# Designing a minibinder for a RelE/ParE family toxin

The target is a bacterial RelE/ParE family toxin from a type II toxin-antitoxin system.

Target sequence: MYRIATTPEFDTNLKRLDRDIARRIIKKTEWLSHHPETLRFPLKNPPKDLKGIQKYRIGDYRVLLWVDHKERQITLYGVEHRRSVYDDI

Starting binder: SARARTIRRLIRIGRRLRRRIRRIIRRGIRSRRARRRFMRILNRIAEDFDEAEDSFDKLMEIGEDEEQLAEVEDDLIDAIRLYKKLLRKVRAAA

Modelled complex:
Amino acid sequence: MYRIATTPEFDTNLKRLDRDIARRIIKKTEWLSHHPETLRFPLKNPPKDLKGIQKYRIGDYRVLLWVDHKERQITLYGVEHRRSVYDDI
Amino acid sequence: SARARTIRRLIRIGRRLRRRIRRIIRRGIRSRRARRRFMRILNRIAEDFDEAEDSFDKLMEIGEDEEQLAEVEDDLIDAIRLYKKLLRKVRAAA
């Protein structure tokens, strides 16, 4: 089981979401902590500017995360709404 | 499992829809600007579809998890619904 760490930005993002969406995100990140092999194999260190950070889809949202396999930790940097393809169609 | 078979069928359906839409855009849409816009939309849907397919492949490797497979199925259904919507738009514009 990997440890989950969050940032203040992630905590703020999560609080602004509908309750059901926030619960789904929490549940998925707990699942990821038990199945870290399902995440992409990122660079060992997160990029300083976050350009290489992973975006993990949960419905219409993406969680910005980084996996440190050496420290056995997943860090959650934020939640963003995916740009809606519905608006373009 | 029955869910895995359903997911494989959804993947086949989505792949067929993507190919058909791409063909209509390339052969039937005369406006360069419209072709670029439709292709951008198609590629966005394909990204979601490909992420769901990748998740499915990983779940099959580590053992089936019914809740996670249900999420993959839902994501594929969403992508297919969007493909069908886009297909109607590109046909109307062709």

All structures and binding effects here are computed predictions that only experiments could confirm.

## Binder helices 2 and 3 and their connecting loop

Q: Binder Ile41 and Asp65 have no assignable contacts, because the starting baseline cannot be placed reliably on the target. Should I41K+D65I go into affinity maturation?

A: No; it is predicted to undermine binding. The mutant's placement is also uncertain, so contacts cannot explain why.

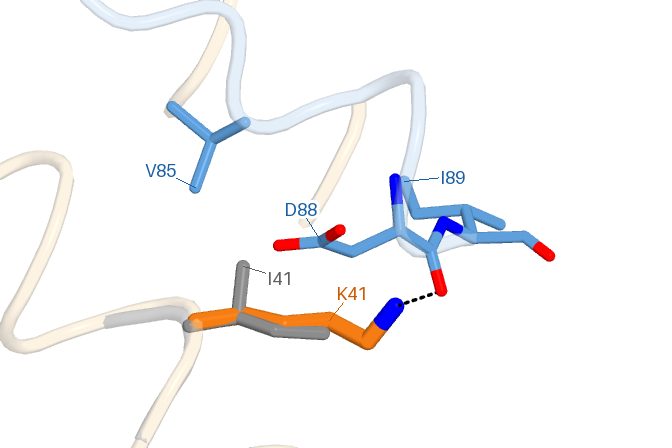
I41K near target Val85, Asp88 and Ile89 (blue), with the old binder overlaid on the new pose, the old side chain gray and the new one orange. Throughout, dashed lines are the polar contacts of just the one model drawn; only those that persist from model to model count as bonds in the text.

Q: Binder Lys58 and Gln68 likewise lack defined partners. Is K58A+Q68E worse at binding than the baseline?

A: No, they are predicted to be comparable, and the baseline stays. Binder Ala58 now rests against target Thr38, while Glu68 meets target Trp31 and forms a salt bridge with Lys28. This clearer placement brings no evident advantage.

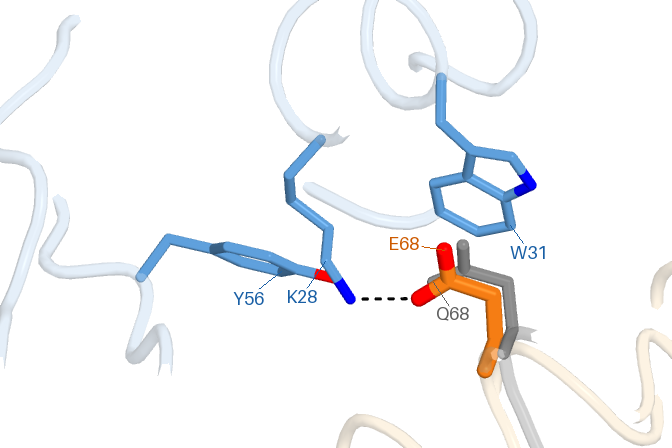
Q68E beside target Lys28, Trp31 and Tyr56.

Q: Does I62D+D75E, at two positions with unresolved contacts, make this a weaker binder?

A: Yes, weaker in the prediction. No dependable binding mode emerges to suggest a cause.

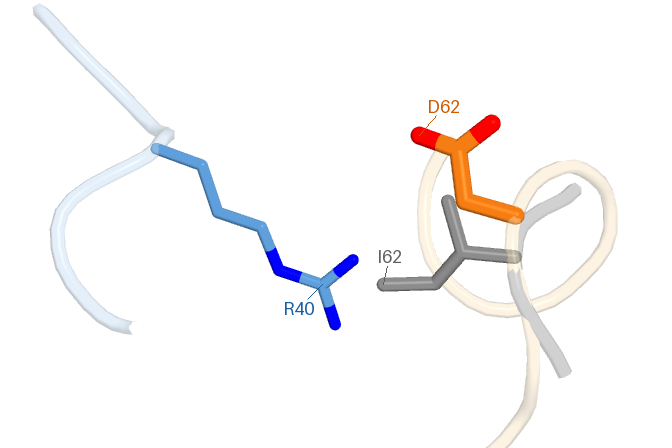
I62D near target Arg40, with the old binder overlaid.

Q: I45W+K85F puts aromatic rings in place of binder Ile45 and Lys85, whose partners are unknown. Does it hold the target more tightly?

A: Seemingly not; its predicted grip loosens. The complex remains too uncertain to interpret.

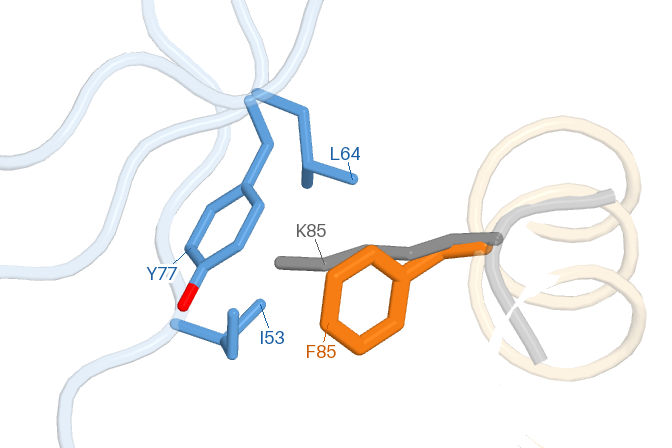
K85F near target Ile53, Leu64 and Tyr77, with the old binder overlaid.

Q: Neither Ile62 nor Arg81 of the binder has established contacts. Should I62L+R81H go into affinity maturation?

A: Optional; predicted binding is about the same. The binder still has no settled position, and the pair is not kept.

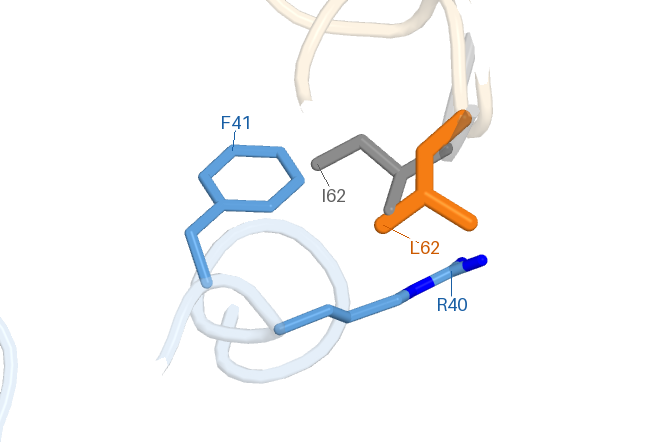
I62L near target Arg40 and Phe41, with the old binder overlaid.

Q: Binder Arg44, Ser55 and Ala79 also lack defined partners. Is R44A+S55F+A79L worse at binding than the baseline?

A: No, it is predicted to be far better and becomes the baseline. Binder Phe55 nestles against target Lys28, Trp31, Thr38 and Tyr56. Binder Ala44 touches target Val85 and hydrogen-bonds through its backbone to Tyr86, while binder Leu79 meets target Arg57.

The ring plausibly covers surface that serine cannot, and removing arginine may ease crowding or repulsion near a basic patch. No single mutation can be credited.

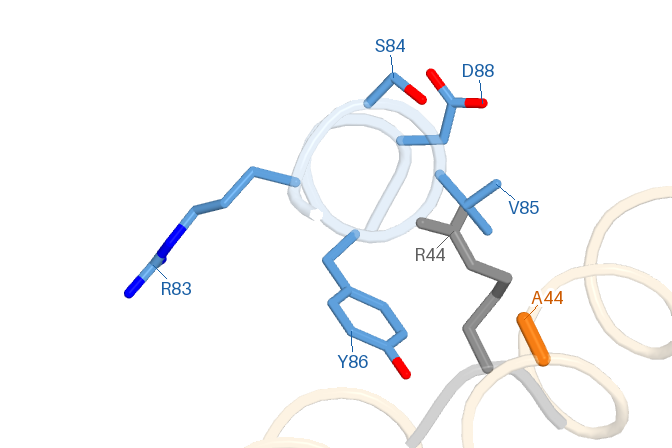
R44A beside target Arg83, Val85, Tyr86 and Asp88.

## The surface around target Phe41 and Tyr86

Q: Binder Asp54 only grazes target Arg40, and binder Lys58 lies against target Thr38. Does D54E+K58A make this a weaker binder?

A: No, a far stronger one by prediction, and both mutations are carried forward. Binder Glu54 pairs with target Lys44, and both new residues contact target Phe41. Binder Asp48 gains salt bridges to target Lys55 and Arg83, although Phe55 leaves target Lys28 and Leu79 leaves target Arg57.

A small, uncharged residue at 58 may let the helix settle closer. However, K58A brought no gain alongside Q68E, so any benefit probably depends on context.

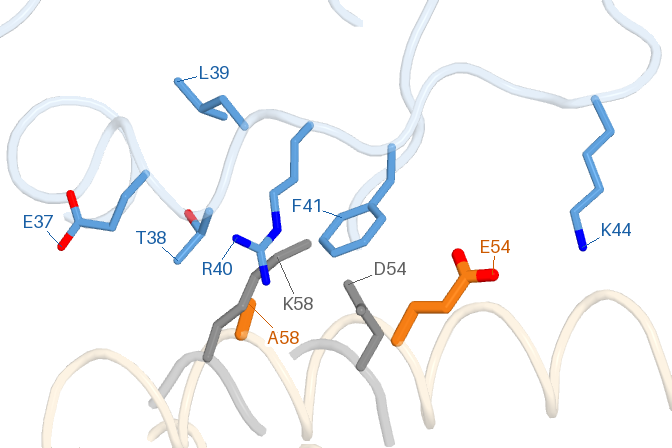
K58A and D54E beside target Thr38, Arg40, Phe41 and Lys44.

Q: Binder Glu47 pairs with target Arg83, Glu54 contacts target Phe41 and Lys44, and Lys89 leans on target Ile89. Does E47A+E54A+K89H hold on more tightly?

A: Seemingly not; its computed grip loosens sharply. The alanines merely brush target Phe41, and the histidine hardly reaches Ile89. Binder Asp48 also trades target Lys55 for Arg62. Stripping acidic groups from opposite a basic surface is a likely cost.

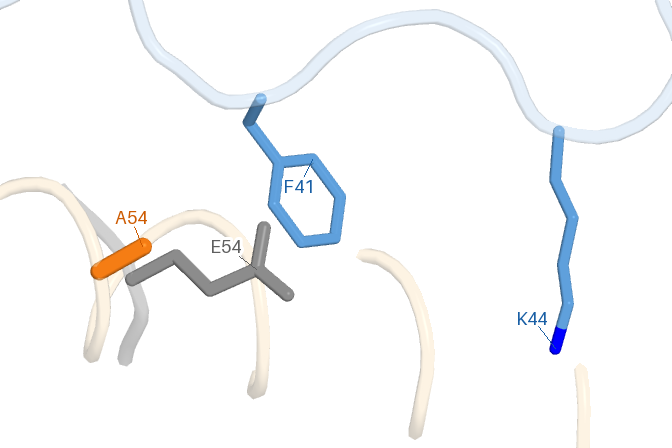
E54A beside target Phe41 and Lys44.

Q: Binder Ile41 touches target Ile89, and Glu61 forms a salt bridge with target Arg40. Should I41V+E61Q go into affinity maturation?

A: No; it is expected to undermine binding. The valine contacts target Val85 and Ile89, but the glutamine offers Arg40 only a hydrogen bond. Binder Arg37 also loses its hydrogen bond to the backbone of target Asp88. These polar losses may outweigh the added packing.

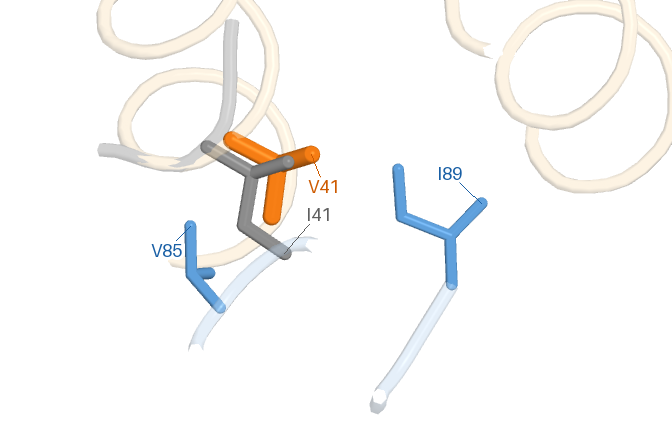
I41V beside target Val85 and Ile89.

Q: Binder Ile45 meets target Tyr86 through packing and a backbone hydrogen bond, while Glu54 contacts target Phe41 and Lys44. Is I45M+E54I worse at binding than the baseline?

A: Yes, it is modelled as worse. The methionine reaches target Tyr86 and Ile89, and the new isoleucine lies against target Arg40 and Phe41. That extra packing apparently fails to repay the lost hydrogen bond and the salt bridges lost from binder positions 47 and 54.

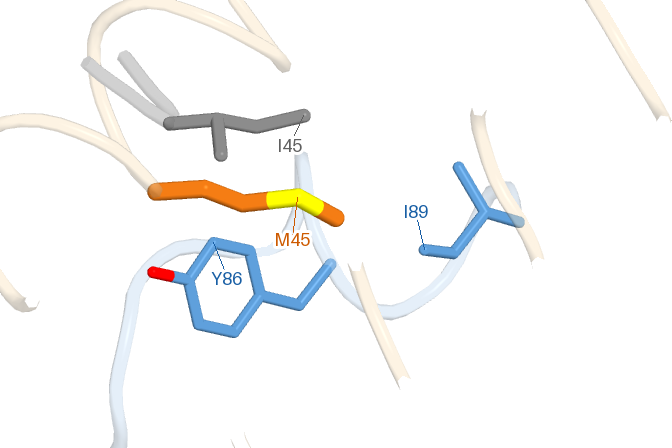
I45M beside target Tyr86 and Ile89.

## The patches around target Arg57 and Trp31

Q: Binder Asp48 pairs with target Lys55, Arg57 and Arg83 and hydrogen-bonds to Tyr86. Binder Glu54 still meets target Phe41 and Lys44. Does D48V+E54L make this a weaker binder?

A: Yes, far weaker in the prediction. The valine touches target Arg57 and Tyr86, and the leucine keeps Phe41. Salt bridges vanish at both positions and at binder Glu47 and Glu51, probably leaving the target's clustered positive charges poorly compensated.

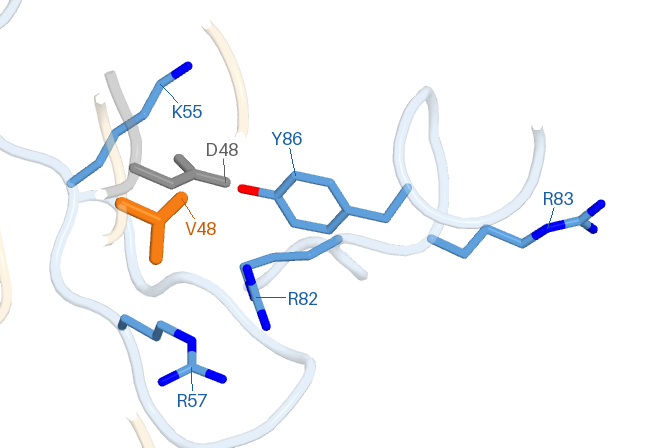
D48V beside target Lys55, Arg57, Arg83 and Tyr86.

Q: Binder Gln68 hydrogen-bonds to target Lys28 and lies against it and Trp31, while binder Glu54 engages target Phe41 and Lys44. Does E54D+Q68E hold on more tightly?

A: Seemingly not; its modelled grip loosens. Binder Glu68 bridges to target Lys28 and hydrogen-bonds to Tyr56, and binder Glu71 pairs with target Arg24. But the shorter Asp54 loses target Lys44, and Ala58 loses target Phe41. These mixed changes do not single out a cause.

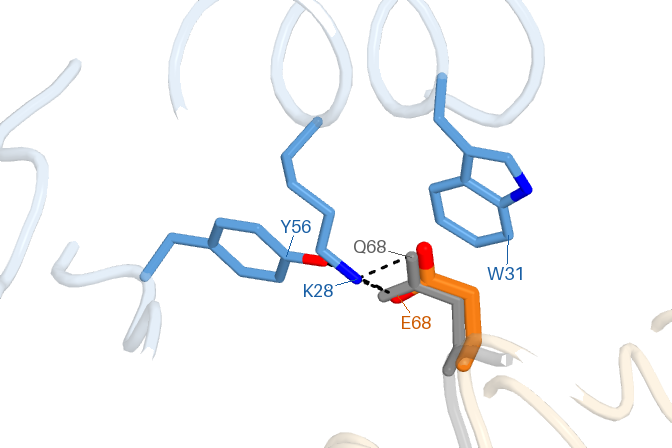
Q68E beside target Lys28, Trp31 and Tyr56.

Q: Binder Asp48 contacts target Lys55, Arg57, Arg83 and Tyr86, and binder Glu54 contacts target Phe41 and Lys44. Should D48E+E54D go into affinity maturation?

A: Yes; it is predicted to boost binding and becomes the baseline. Binder Glu48 keeps the existing salt bridges and adds target Arg62, though the Tyr86 hydrogen bond goes. Binder Asp54 retains only target Phe41. Since E54D also appeared in the previous mutant, glutamate's longer reach at 48 is the likelier benefit, although it is not tested alone.

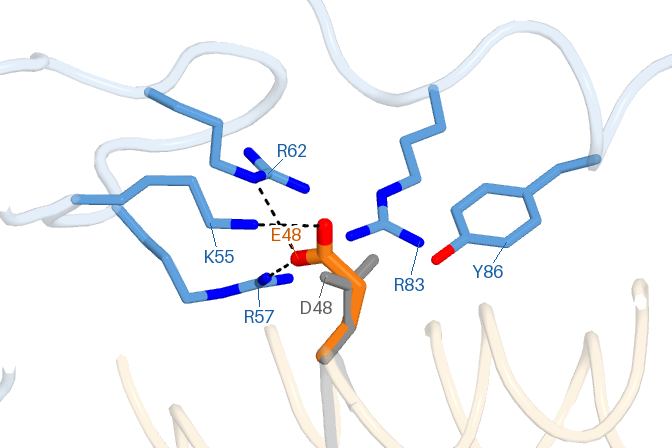
D48E beside target Lys55, Arg57, Arg62 and Arg83.

Q: Binder Phe55 sits against target Trp31, Leu32, Thr38 and Tyr56. Binder Ala58 touches target Thr38 and Phe41, and binder Glu67 pairs with target Lys27. Is F55M+A58L+E67L worse at binding than the baseline?

A: Yes, it is predicted to be far worse. Binder Met55 keeps only target Tyr56, Leu58 adds target Arg40, and Leu67 finds no lasting partner. Reduced aromatic packing, the missing salt bridge and extra bulk at 58 could each contribute.

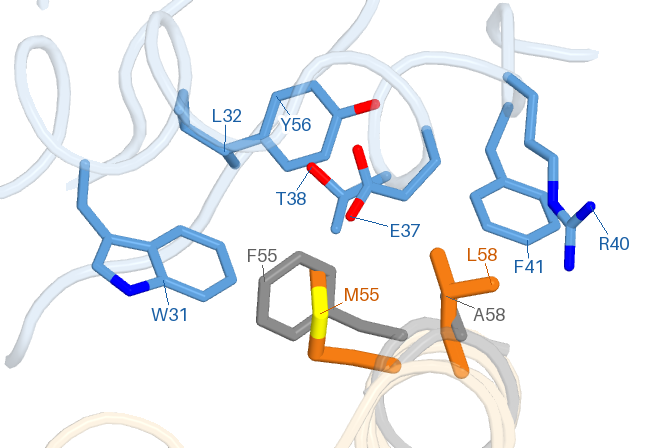
F55M and A58L beside target Trp31, Thr38, Phe41 and Tyr56.

Q: Binder Glu48 engages the target's basic cluster, and Gln68 meets target Lys28 and Trp31. Does E48F+Q68Y make this a weaker binder?

A: Yes, much weaker by prediction, and it can no longer be placed reliably. Bulky rings probably suit these charged surroundings poorly, though either mutation could dominate.

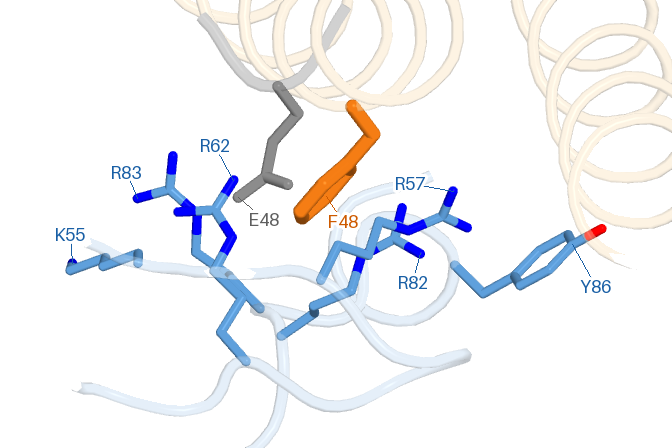
E48F near target Lys55, Arg57, Arg62 and Arg83.

Q: The backbone of binder Ala44 hydrogen-bonds to target Tyr86, Glu51 pairs with target Lys55, and Ile62 contacts target Trp31, His35 and Glu37. Does A44G+E51K+I62A hold on more tightly?

A: Seemingly not; its predicted grip loosens greatly, leaving no trustworthy contacts. Glycine may destabilize the helix, lysine may repel target Lys55, and alanine offers less packing surface.

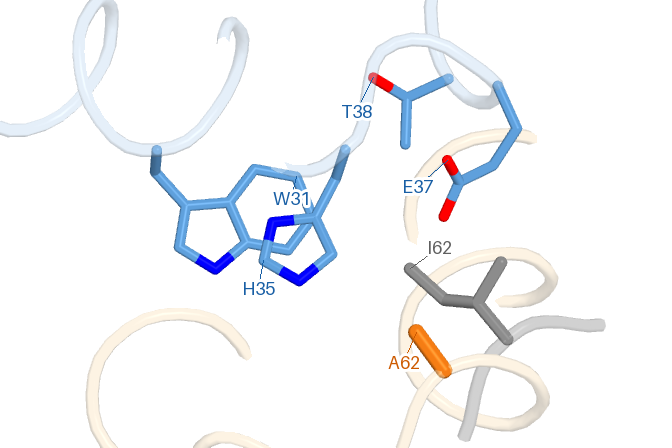
I62A near target Trp31, His35, Glu37 and Thr38.

## The whole interface

The best design is the baseline established by D48E+E54D. Relative to the start it carries R44A+D48E+S55F+K58A+A79L, with position 54 back at aspartate. It is predicted to bind far better, through a confidently modelled interface.

Final binder: SARARTIRRLIRIGRRLRRRIRRIIRRGIRSRRARRRFMRILNAIAEEFDEAEDFFDALMEIGEDEEQLAEVEDDLIDLIRLYKKLLRKVRAAA

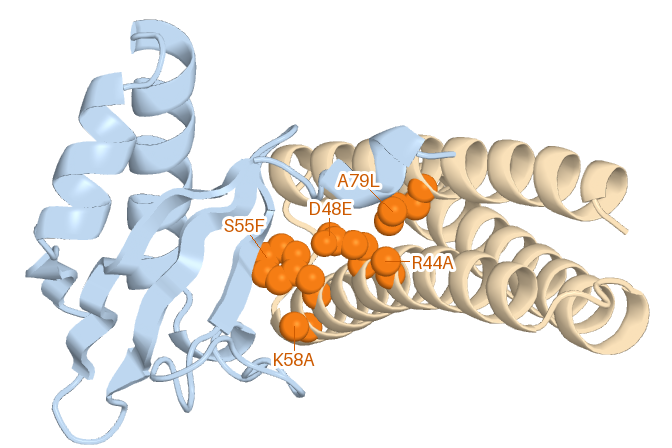
The final complex, with the target pale blue, the binder pale orange and side chains that differ from the start as orange spheres.

The predictions favor an acidic face on binder helix 2. Glu48 sits among target Lys55, Arg57, Arg62 and Arg83, supported by binder Glu47 and Glu51, while Glu61 pairs with target Arg40. Both aspartate and glutamate appear at binder position 54 in improved designs. On helix 3, Glu67, Glu71 and Asp75 complement target Lys27, Lys28 and Arg57.

For packing, they favor aromatic Phe55, aliphatic Ile62 and neutral Gln68 around target Trp31, small alanines at binder positions 44 and 58, and isoleucines at 41 and 45 against target Ile89 and Tyr86.

They disfavor replacing interface acids with neutral or positive side chains, or shrinking binder residues 55 and 62. Because every mutant combines mutations, these preferences for individual positions remain inferences.